Designing a minibinder against a HicB family antitoxin

An isoleucine marks the centre of this site, lying where a loop runs into a strand, with a run of acidic side chains to one side and a helix to the other. It belongs to our target, a type II toxin-antitoxin system HicB family antitoxin from Chitinophagaceae. Nothing here is measured in a laboratory: every structure and every outcome is a computed prediction.

The target sequence is: MTTEKFQLTGIFVQDPDSKGFTAFFAQLPNIIAEGDTEEDATINLIHTVQAVFEHQKDVQVKSFTPDKNIITKPFNLSFA

The 88-residue starting minibinder is: SVEEAKEALKSEIAKVKDEDLRRKFEEIAKAAEAQMPLGPLPFFIFVLGQVSQLPRSMRGPTSQQLRDFRAIIRFVRRNILYLVALSR

This is the structural model for those sequences.
Amino acid sequence: MTTEKFQLTGIFVQDPDSKGFTAFFAQLPNIIAEGDTEEDATINLIHTVQAVFEHQKDVQVKSFTPDKNIITKPFNLSFA
Amino acid sequence: SVEEAKEALKSEIAKVKDEDLRRKFEEIAKAAEAQMPLGPLPFFIFVLGQVSQLPRSMRGPTSQQLRDFRAIIRFVRRNILYLVALSR
């Protein structure tokens, strides 16, 4: 009874000297983050994606007058 | 303000030690000026997108280049998160 989830592929590039990471999702290559550990880079990447997505949503929604005939709906992606 | 965002980015780019990478960041900052009328958040999001393209154009980046990338990414990301928080 498991729900299939939309999966993203994280790509991490480690600096061999500092051991720090640069990270991005292969599916979202224009959003990149960094961190001192893989875990920190992951957390930072997720937060950056959330911030960018929220901004992009606001831009698109605000480009329509509130009285226009538009509908916005939240989606949680699942593969069936 | 977006003018403050532009100056802060220029100051941060000036700290980049790798000369070739610093020039690339300067070009990105110049291109980002077109986003200034839209505000500081679109400005930084544009910069993030352009910076994210640089690793694909580089072959075998040095550790200095990786550290310089991380510094700029960290700066831009923190400003994006700050500005998003202010908009709420």

The binder meets the target with its third and fourth helices. Each round makes replacements in the binder and compares the result with the reference, the best design so far.

1. What does Leu41Val do in helix 3, where the leucine rests against target His55? The replacement is predicted to be neutral, and the reference stays. Valine still reaches His55, while binder Leu81 and Val84 pick up contacts along the same target helix. Either aliphatic side chain seems adequate beside the histidine ring.

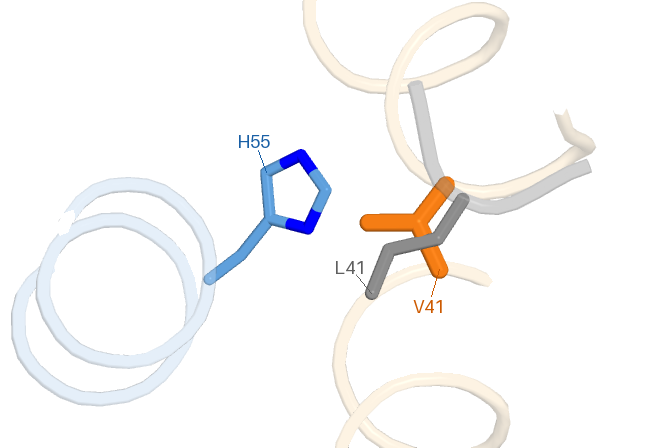
Leu41Val beside target His55, with the old side chain gray, the new one orange and target residues blue. Throughout, dashed lines are the polar contacts of just the one model drawn; the text counts only contacts that most of the models share.

2. How about Ser63Val in helix 4, where the serine hydrogen-bonds to target Asp17? Predicted binding is far weaker, and we discard the change. No reliable bound arrangement emerges, so there are no new contacts to inspect. Valine removes a hydroxyl and brings a branched, nonpolar group up to a carboxylate, plausibly a poor match for this acidic loop.

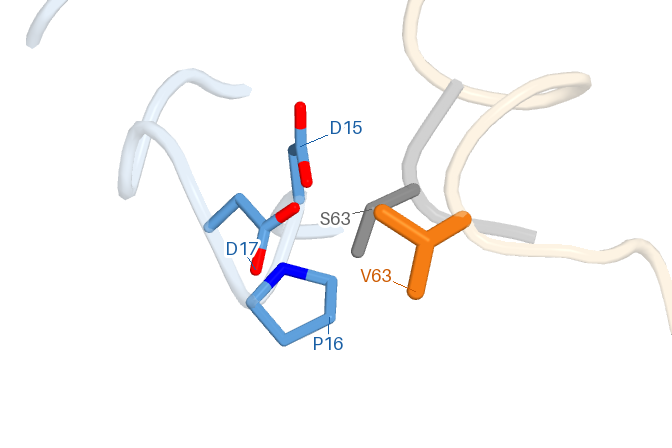
Ser63Val with target Asp15, Pro16 and Asp17.

3. Does shape matter in Leu48Ile, which swaps isomers at a helix 3 position lying against target Ile31 and Ile32? This is predicted to be deleterious, so leucine stays. Isoleucine keeps Ile32 but loses Ile31. Its branch sits closer to the backbone, which probably fits this hydrophobic patch less well.

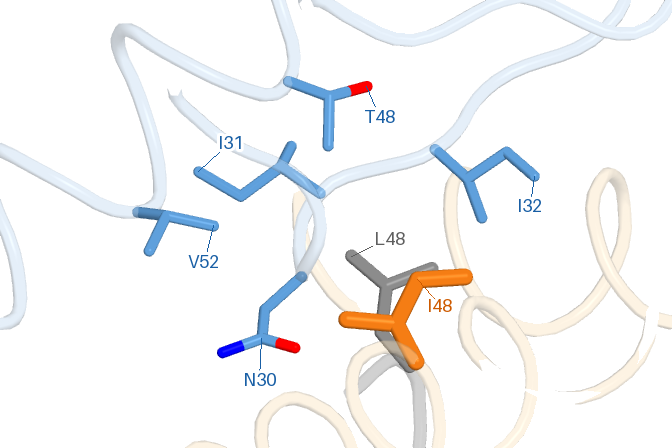
Leu48Ile with target Asn30, Ile31, Ile32, Thr48 and Val52.

4. What follows from Arg77Ser in helix 4, where the arginine leans on target Asn44? The variant is expected to be a weaker binder and is dropped. Serine only grazes target Thr48, and binder Leu41, Leu48 and Ser52 also lose contacts. A side chain this short apparently cannot span the gap to the target helix.

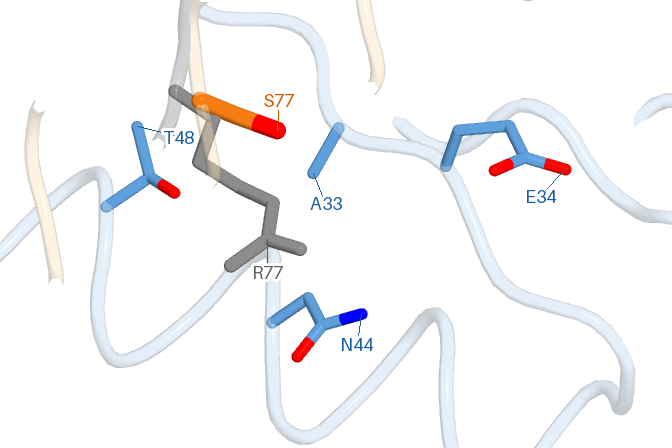
Arg77Ser with target Ala33, Glu34, Asn44 and Thr48.

5. What happens when Pro42Asp and Val84Arg arrive together? The proline, in helix 3, touches target His55, and the valine, in helix 4, touches target Ala51. The pair is predicted to boost binding and becomes the reference. Asp42 hydrogen-bonds to His55, while Arg84 keeps Ala51 and forms salt bridges with target Glu54 and Asp58. Both supply polar partners to the target helix, and we cannot divide the credit between them.

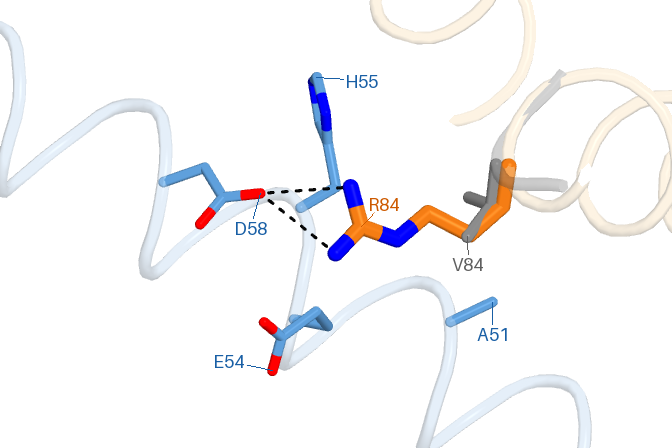
Val84Arg with target Ala51, Glu54, His55 and Asp58.

6. What should we expect of Ala34Arg in helix 2, where the alanine has no consistent contact with the target? We get a predicted gain and carry it forward. The arginine makes no lasting contact either. Binder Arg70 shifts from target Glu34, Gly35 and Asp36 toward Asp15, but that hardly explains the result. Extra positive charge might suit an acidic target, though this is conjecture.

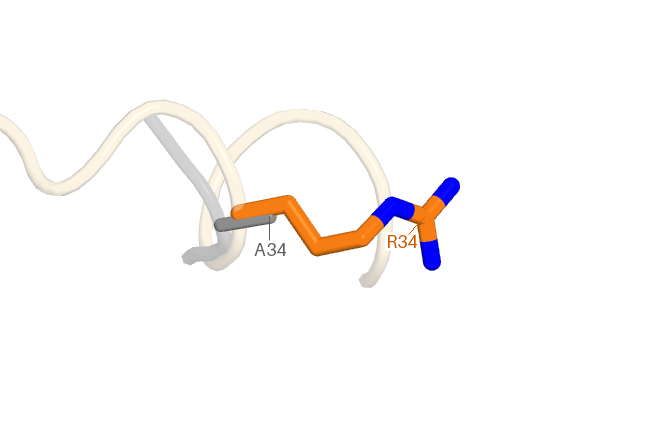
Ala34Arg, with no target residue near enough to be drawn.

7. How does helix 3 respond to Gly49Met, where the glycine just brushes target Asn30? The replacement is predicted to diminish binding and is set aside. Methionine does lie against Asn30, but binder Leu48 loses target Ile31, and binder Ser52 trades its hydrogen bond to the Pro29 backbone for bonds to the Asn30 and Ile32 backbones. The added bulk may nudge the helix out of its seat on this loop.

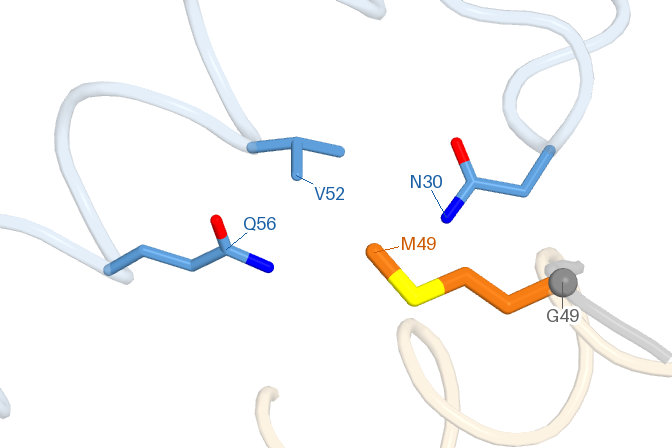
Gly49Met with target Asn30, Val52 and Gln56.

8. And Leu48Val, at the leucine that touches target Ile31 in the current reference? Predicted binding is weaker, so we keep leucine. Valine makes only glancing contact with target Asn30 and Ile32. Like isoleucine, it branches early and misses Ile31, suggesting that leucine's shape and reach both matter.

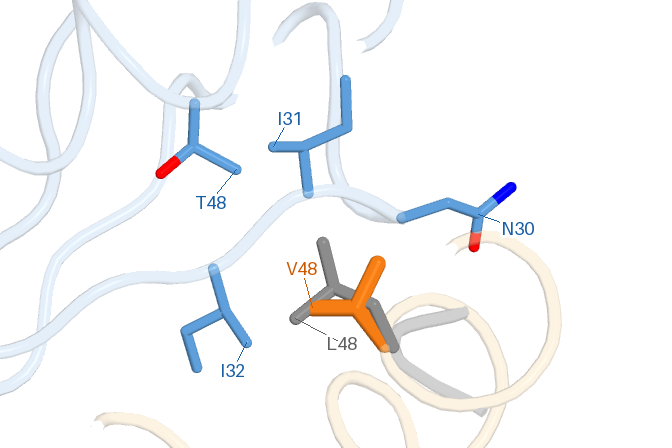
Leu48Val with target Asn30, Ile31, Ile32 and Thr48.

9. What comes of combining Leu41Phe with Ile73Glu? Leu41 sits against target His55, while Ile73, in helix 4, covers target Ile32, Ala33 and Glu34. The result is a large predicted loss, and neither change is kept. The complex has no dependable modelled arrangement. A carboxylate beside Glu34 could be repelled, or the aromatic ring could crowd His55; this round cannot separate the two.

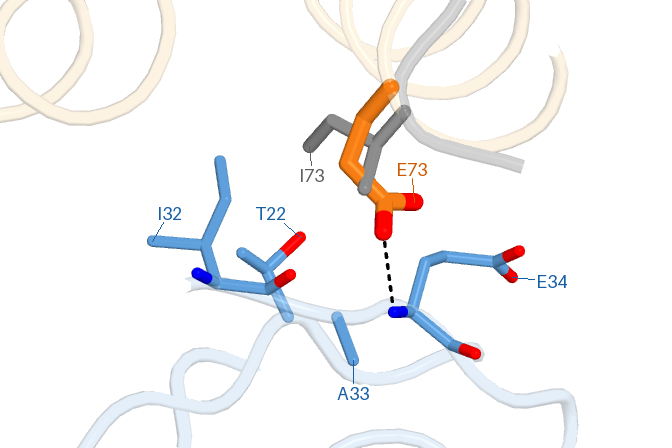
Ile73Glu with target Thr22, Ile32, Ala33 and Glu34.

10. What does one more carbon do in Val51Ile, where the helix 3 valine lightly touches target Ile32? It is predicted to be deleterious, and the reference stands. Isoleucine makes no closer contact, while binder Phe69 loses Ile32 and binder Arg70 swings back toward target Glu34 and Asp36. The larger group may disturb neighbouring side chains, but the contacts give no clear cause.

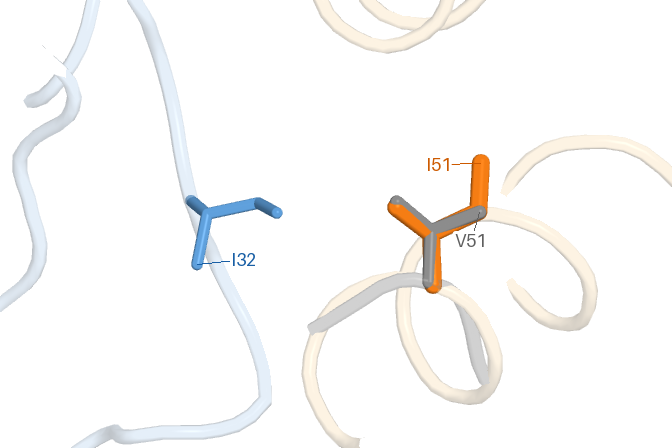
Val51Ile beside target Ile32.

11. Where does Pro55Phe take us, given that this helix 3 proline has no regular partner on the target? The design is expected to be a stronger binder and becomes the reference. Phenylalanine settles against target Val13, Thr22, Phe24 and Ile32. Nearby, binder Gln53 gains a hydrogen bond to target Asn30, and binder Arg56 reaches target Phe24 and the Phe25 backbone. Covering this largely hydrophobic face of the sheet probably outweighs the contacts lost by binder Leu48, Phe69 and Arg70.

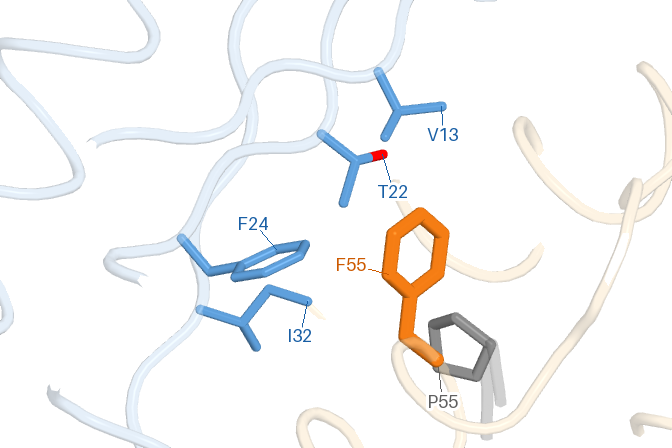
Pro55Phe with target Val13, Thr22, Phe24 and Ile32.

12. What is the effect of Arg77Met, now that the arginine touches target Ala33, Asn44 and Thr48 and hydrogen-bonds to Thr48? Predicted binding is about the same, so arginine remains. Methionine retains Ala33 and Asn44 without the hydrogen bond. Set beside the serine result, this suggests that length matters more here than charge.

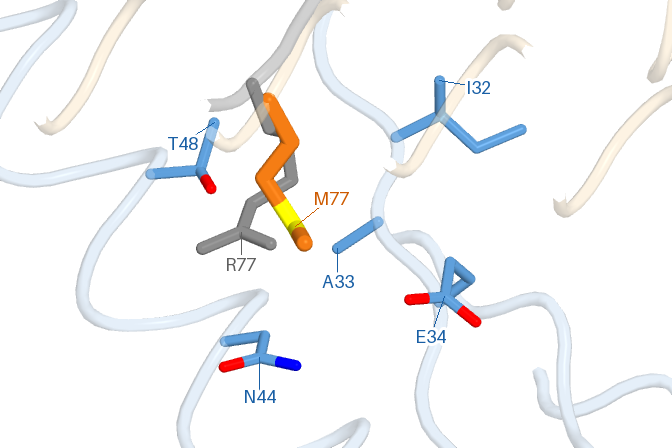
Arg77Met with target Ile32, Ala33, Glu34, Asn44 and Thr48.

13. How do Gln53His and Ile73Asp fare together? The glutamine hydrogen-bonds to target Asn30, and the isoleucine lies across target Ile32, Ala33 and Glu34. They are predicted to diminish binding and are not retained. His53 keeps the Asn30 bond and adds target Pro29, while Asp73 keeps its neighbours and bonds to the Glu34 backbone. Since these contacts survive, we might suspect the negative charge beside Glu34, although the histidine cannot be ruled out.

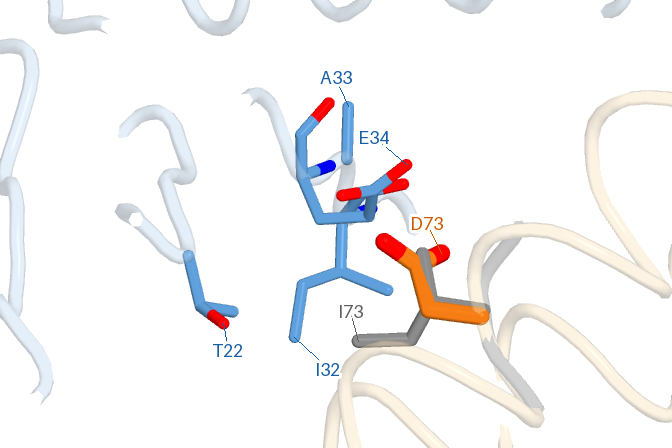
Ile73Asp with target Thr22, Ile32, Ala33 and Glu34.

14. What about Ile45Arg with Ser63Gly? Ile45, in helix 3, rests on target Val52 and His55, and Ser63 hydrogen-bonds to target Asp15 and Asp17. The combination is predicted to be neutral, leaving the reference unchanged. Arg45 keeps Val52 and hydrogen-bonds to target Gln56, while Gly63 scarcely reaches Asp15. One change may offset the other, or valine's trouble at position 63 may have owed more to its bulk than to the missing hydroxyl.

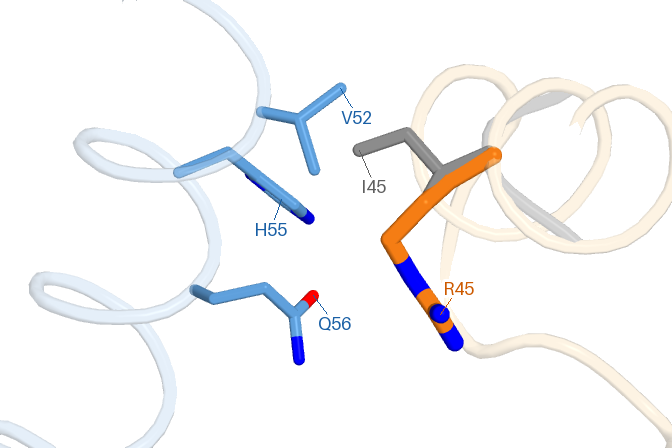
Ile45Arg with target Val52, His55 and Gln56.

15. What does Gln53Thr change on its own, at the glutamine bonded to target Asn30? There is little predicted difference, and glutamine stays. Threonine merely skims target Pro29 and Asn30, and the distant salt bridge from binder Arg84 to target Glu54 also disappears. The Asn30 hydrogen bond appears dispensable.

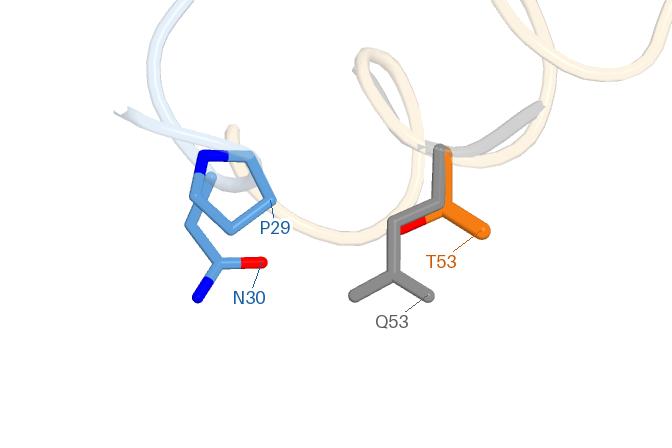
Gln53Thr with target Pro29 and Asn30.

16. How does Ile73Asn behave in the isoleucine's place over target Ile32, Ala33 and Glu34? It is predicted to be neutral and is not adopted. Asparagine keeps these neighbours and hydrogen-bonds to the Ile32 backbone. A polar group thus seems acceptable along this strand. That makes charge a likelier problem in the aspartate and glutamate designs, though each carried a second replacement.

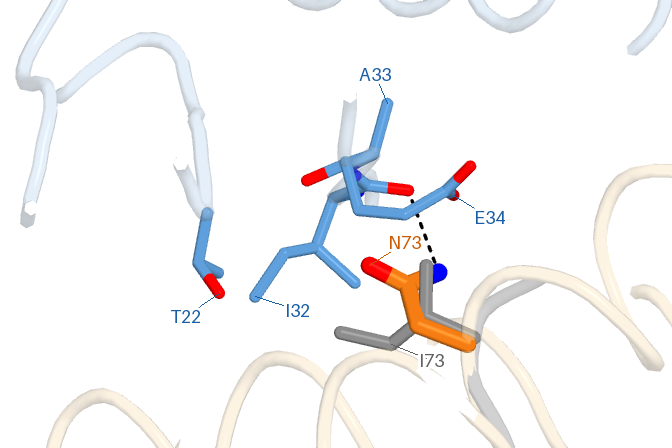
Ile73Asn with target Thr22, Ile32, Ala33 and Glu34.

17. What results from Arg70Trp in helix 4? The arginine touches target Gly20, forms salt bridges with Glu34 and Asp36, and bonds to the Gly35 backbone. Predicted binding is essentially unchanged, so the reference holds. Tryptophan lies against Gly20, Glu34 and Gly35 and hydrogen-bonds to the Phe21 and Gly35 backbones, while binder Arg77 picks up a salt bridge to Glu34. The glycines probably leave room for a flat ring, whose contacts may compensate for the lost charge.

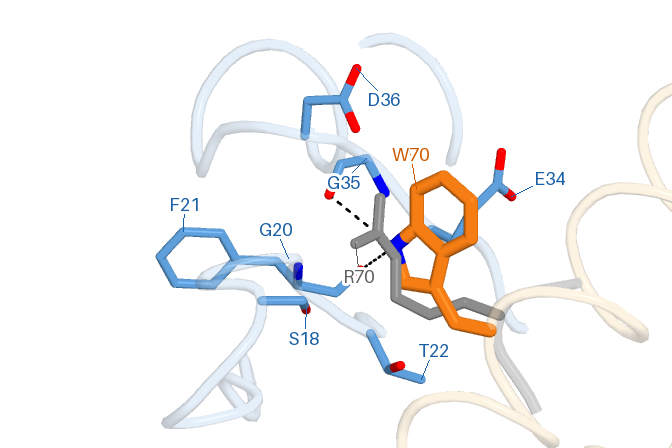
Arg70Trp with target residues including Gly20, Phe21, Glu34, Gly35 and Asp36.

18. What do Arg67Gln and Leu81Val do in helix 4? The arginine forms salt bridges with target Asp15 and Asp17, and the leucine has only faint contact with target His47 and Ala51. Together they are predicted to be neutral, and neither is carried forward. Gln67 hardly reaches the aspartates, and Val81 has no persistent contact. These salt bridges may contribute little, perhaps because water competes for the charges.

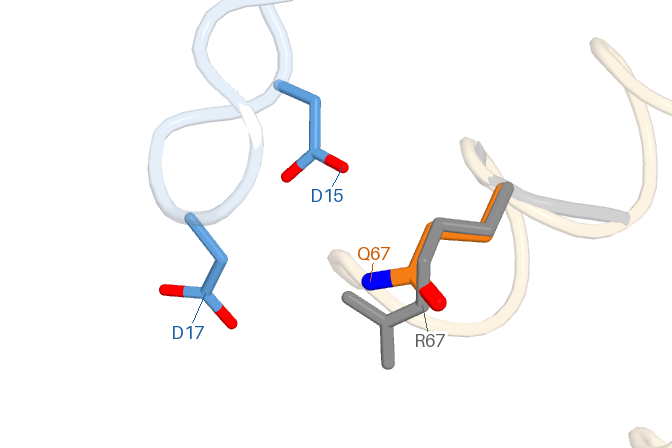
Arg67Gln with target Asp15 and Asp17.

The best design overall is the reference from round 11, carrying Ala34Arg, Pro42Asp, Pro55Phe and Val84Arg. Its modelled interface is confident, and its predicted binding is far stronger than that of the starting design.

Its sequence is: SVEEAKEALKSEIAKVKDEDLRRKFEEIAKAAERQMPLGPLDFFIFVLGQVSQLFRSMRGPTSQQLRDFRAIIRFVRRNILYLRALSR

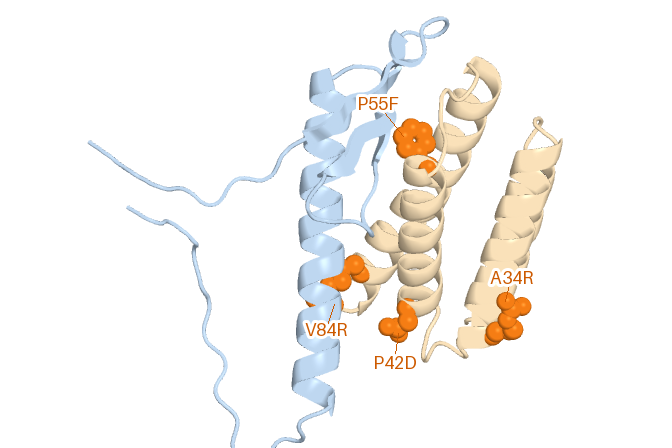
The final complex, with the target pale blue, the binder pale orange and the side chains that differ from the start as orange spheres.

So what does this target want from a binder? The predictions favor hydrophobic cover around target Ile32, with phenylalanine at binder position 55 extending over Val13, Thr22 and Phe24, and leucine at position 48 in preference to isoleucine or valine. Next to these, binder Ser52 and Arg56 hydrogen-bond to the backbone in and around the target's Pro29 loop, though neither was varied. Along the target helix, the predictions favor a long side chain at binder position 77, arginine or methionine, and the pairing of Asp42 and Arg84 opposite target His55 and Glu54. They also favor arginine at binder position 34, for reasons the contacts leave open.

The acidic side of the site is more permissive in the predictions: binder position 70 takes arginine or tryptophan, and position 73 takes isoleucine or asparagine. What they disfavor is valine at binder position 63, serine at 77, methionine for Gly49 and isoleucine for Val51. With less certainty, they also argue against a negative charge at position 73, next to the target's Glu34.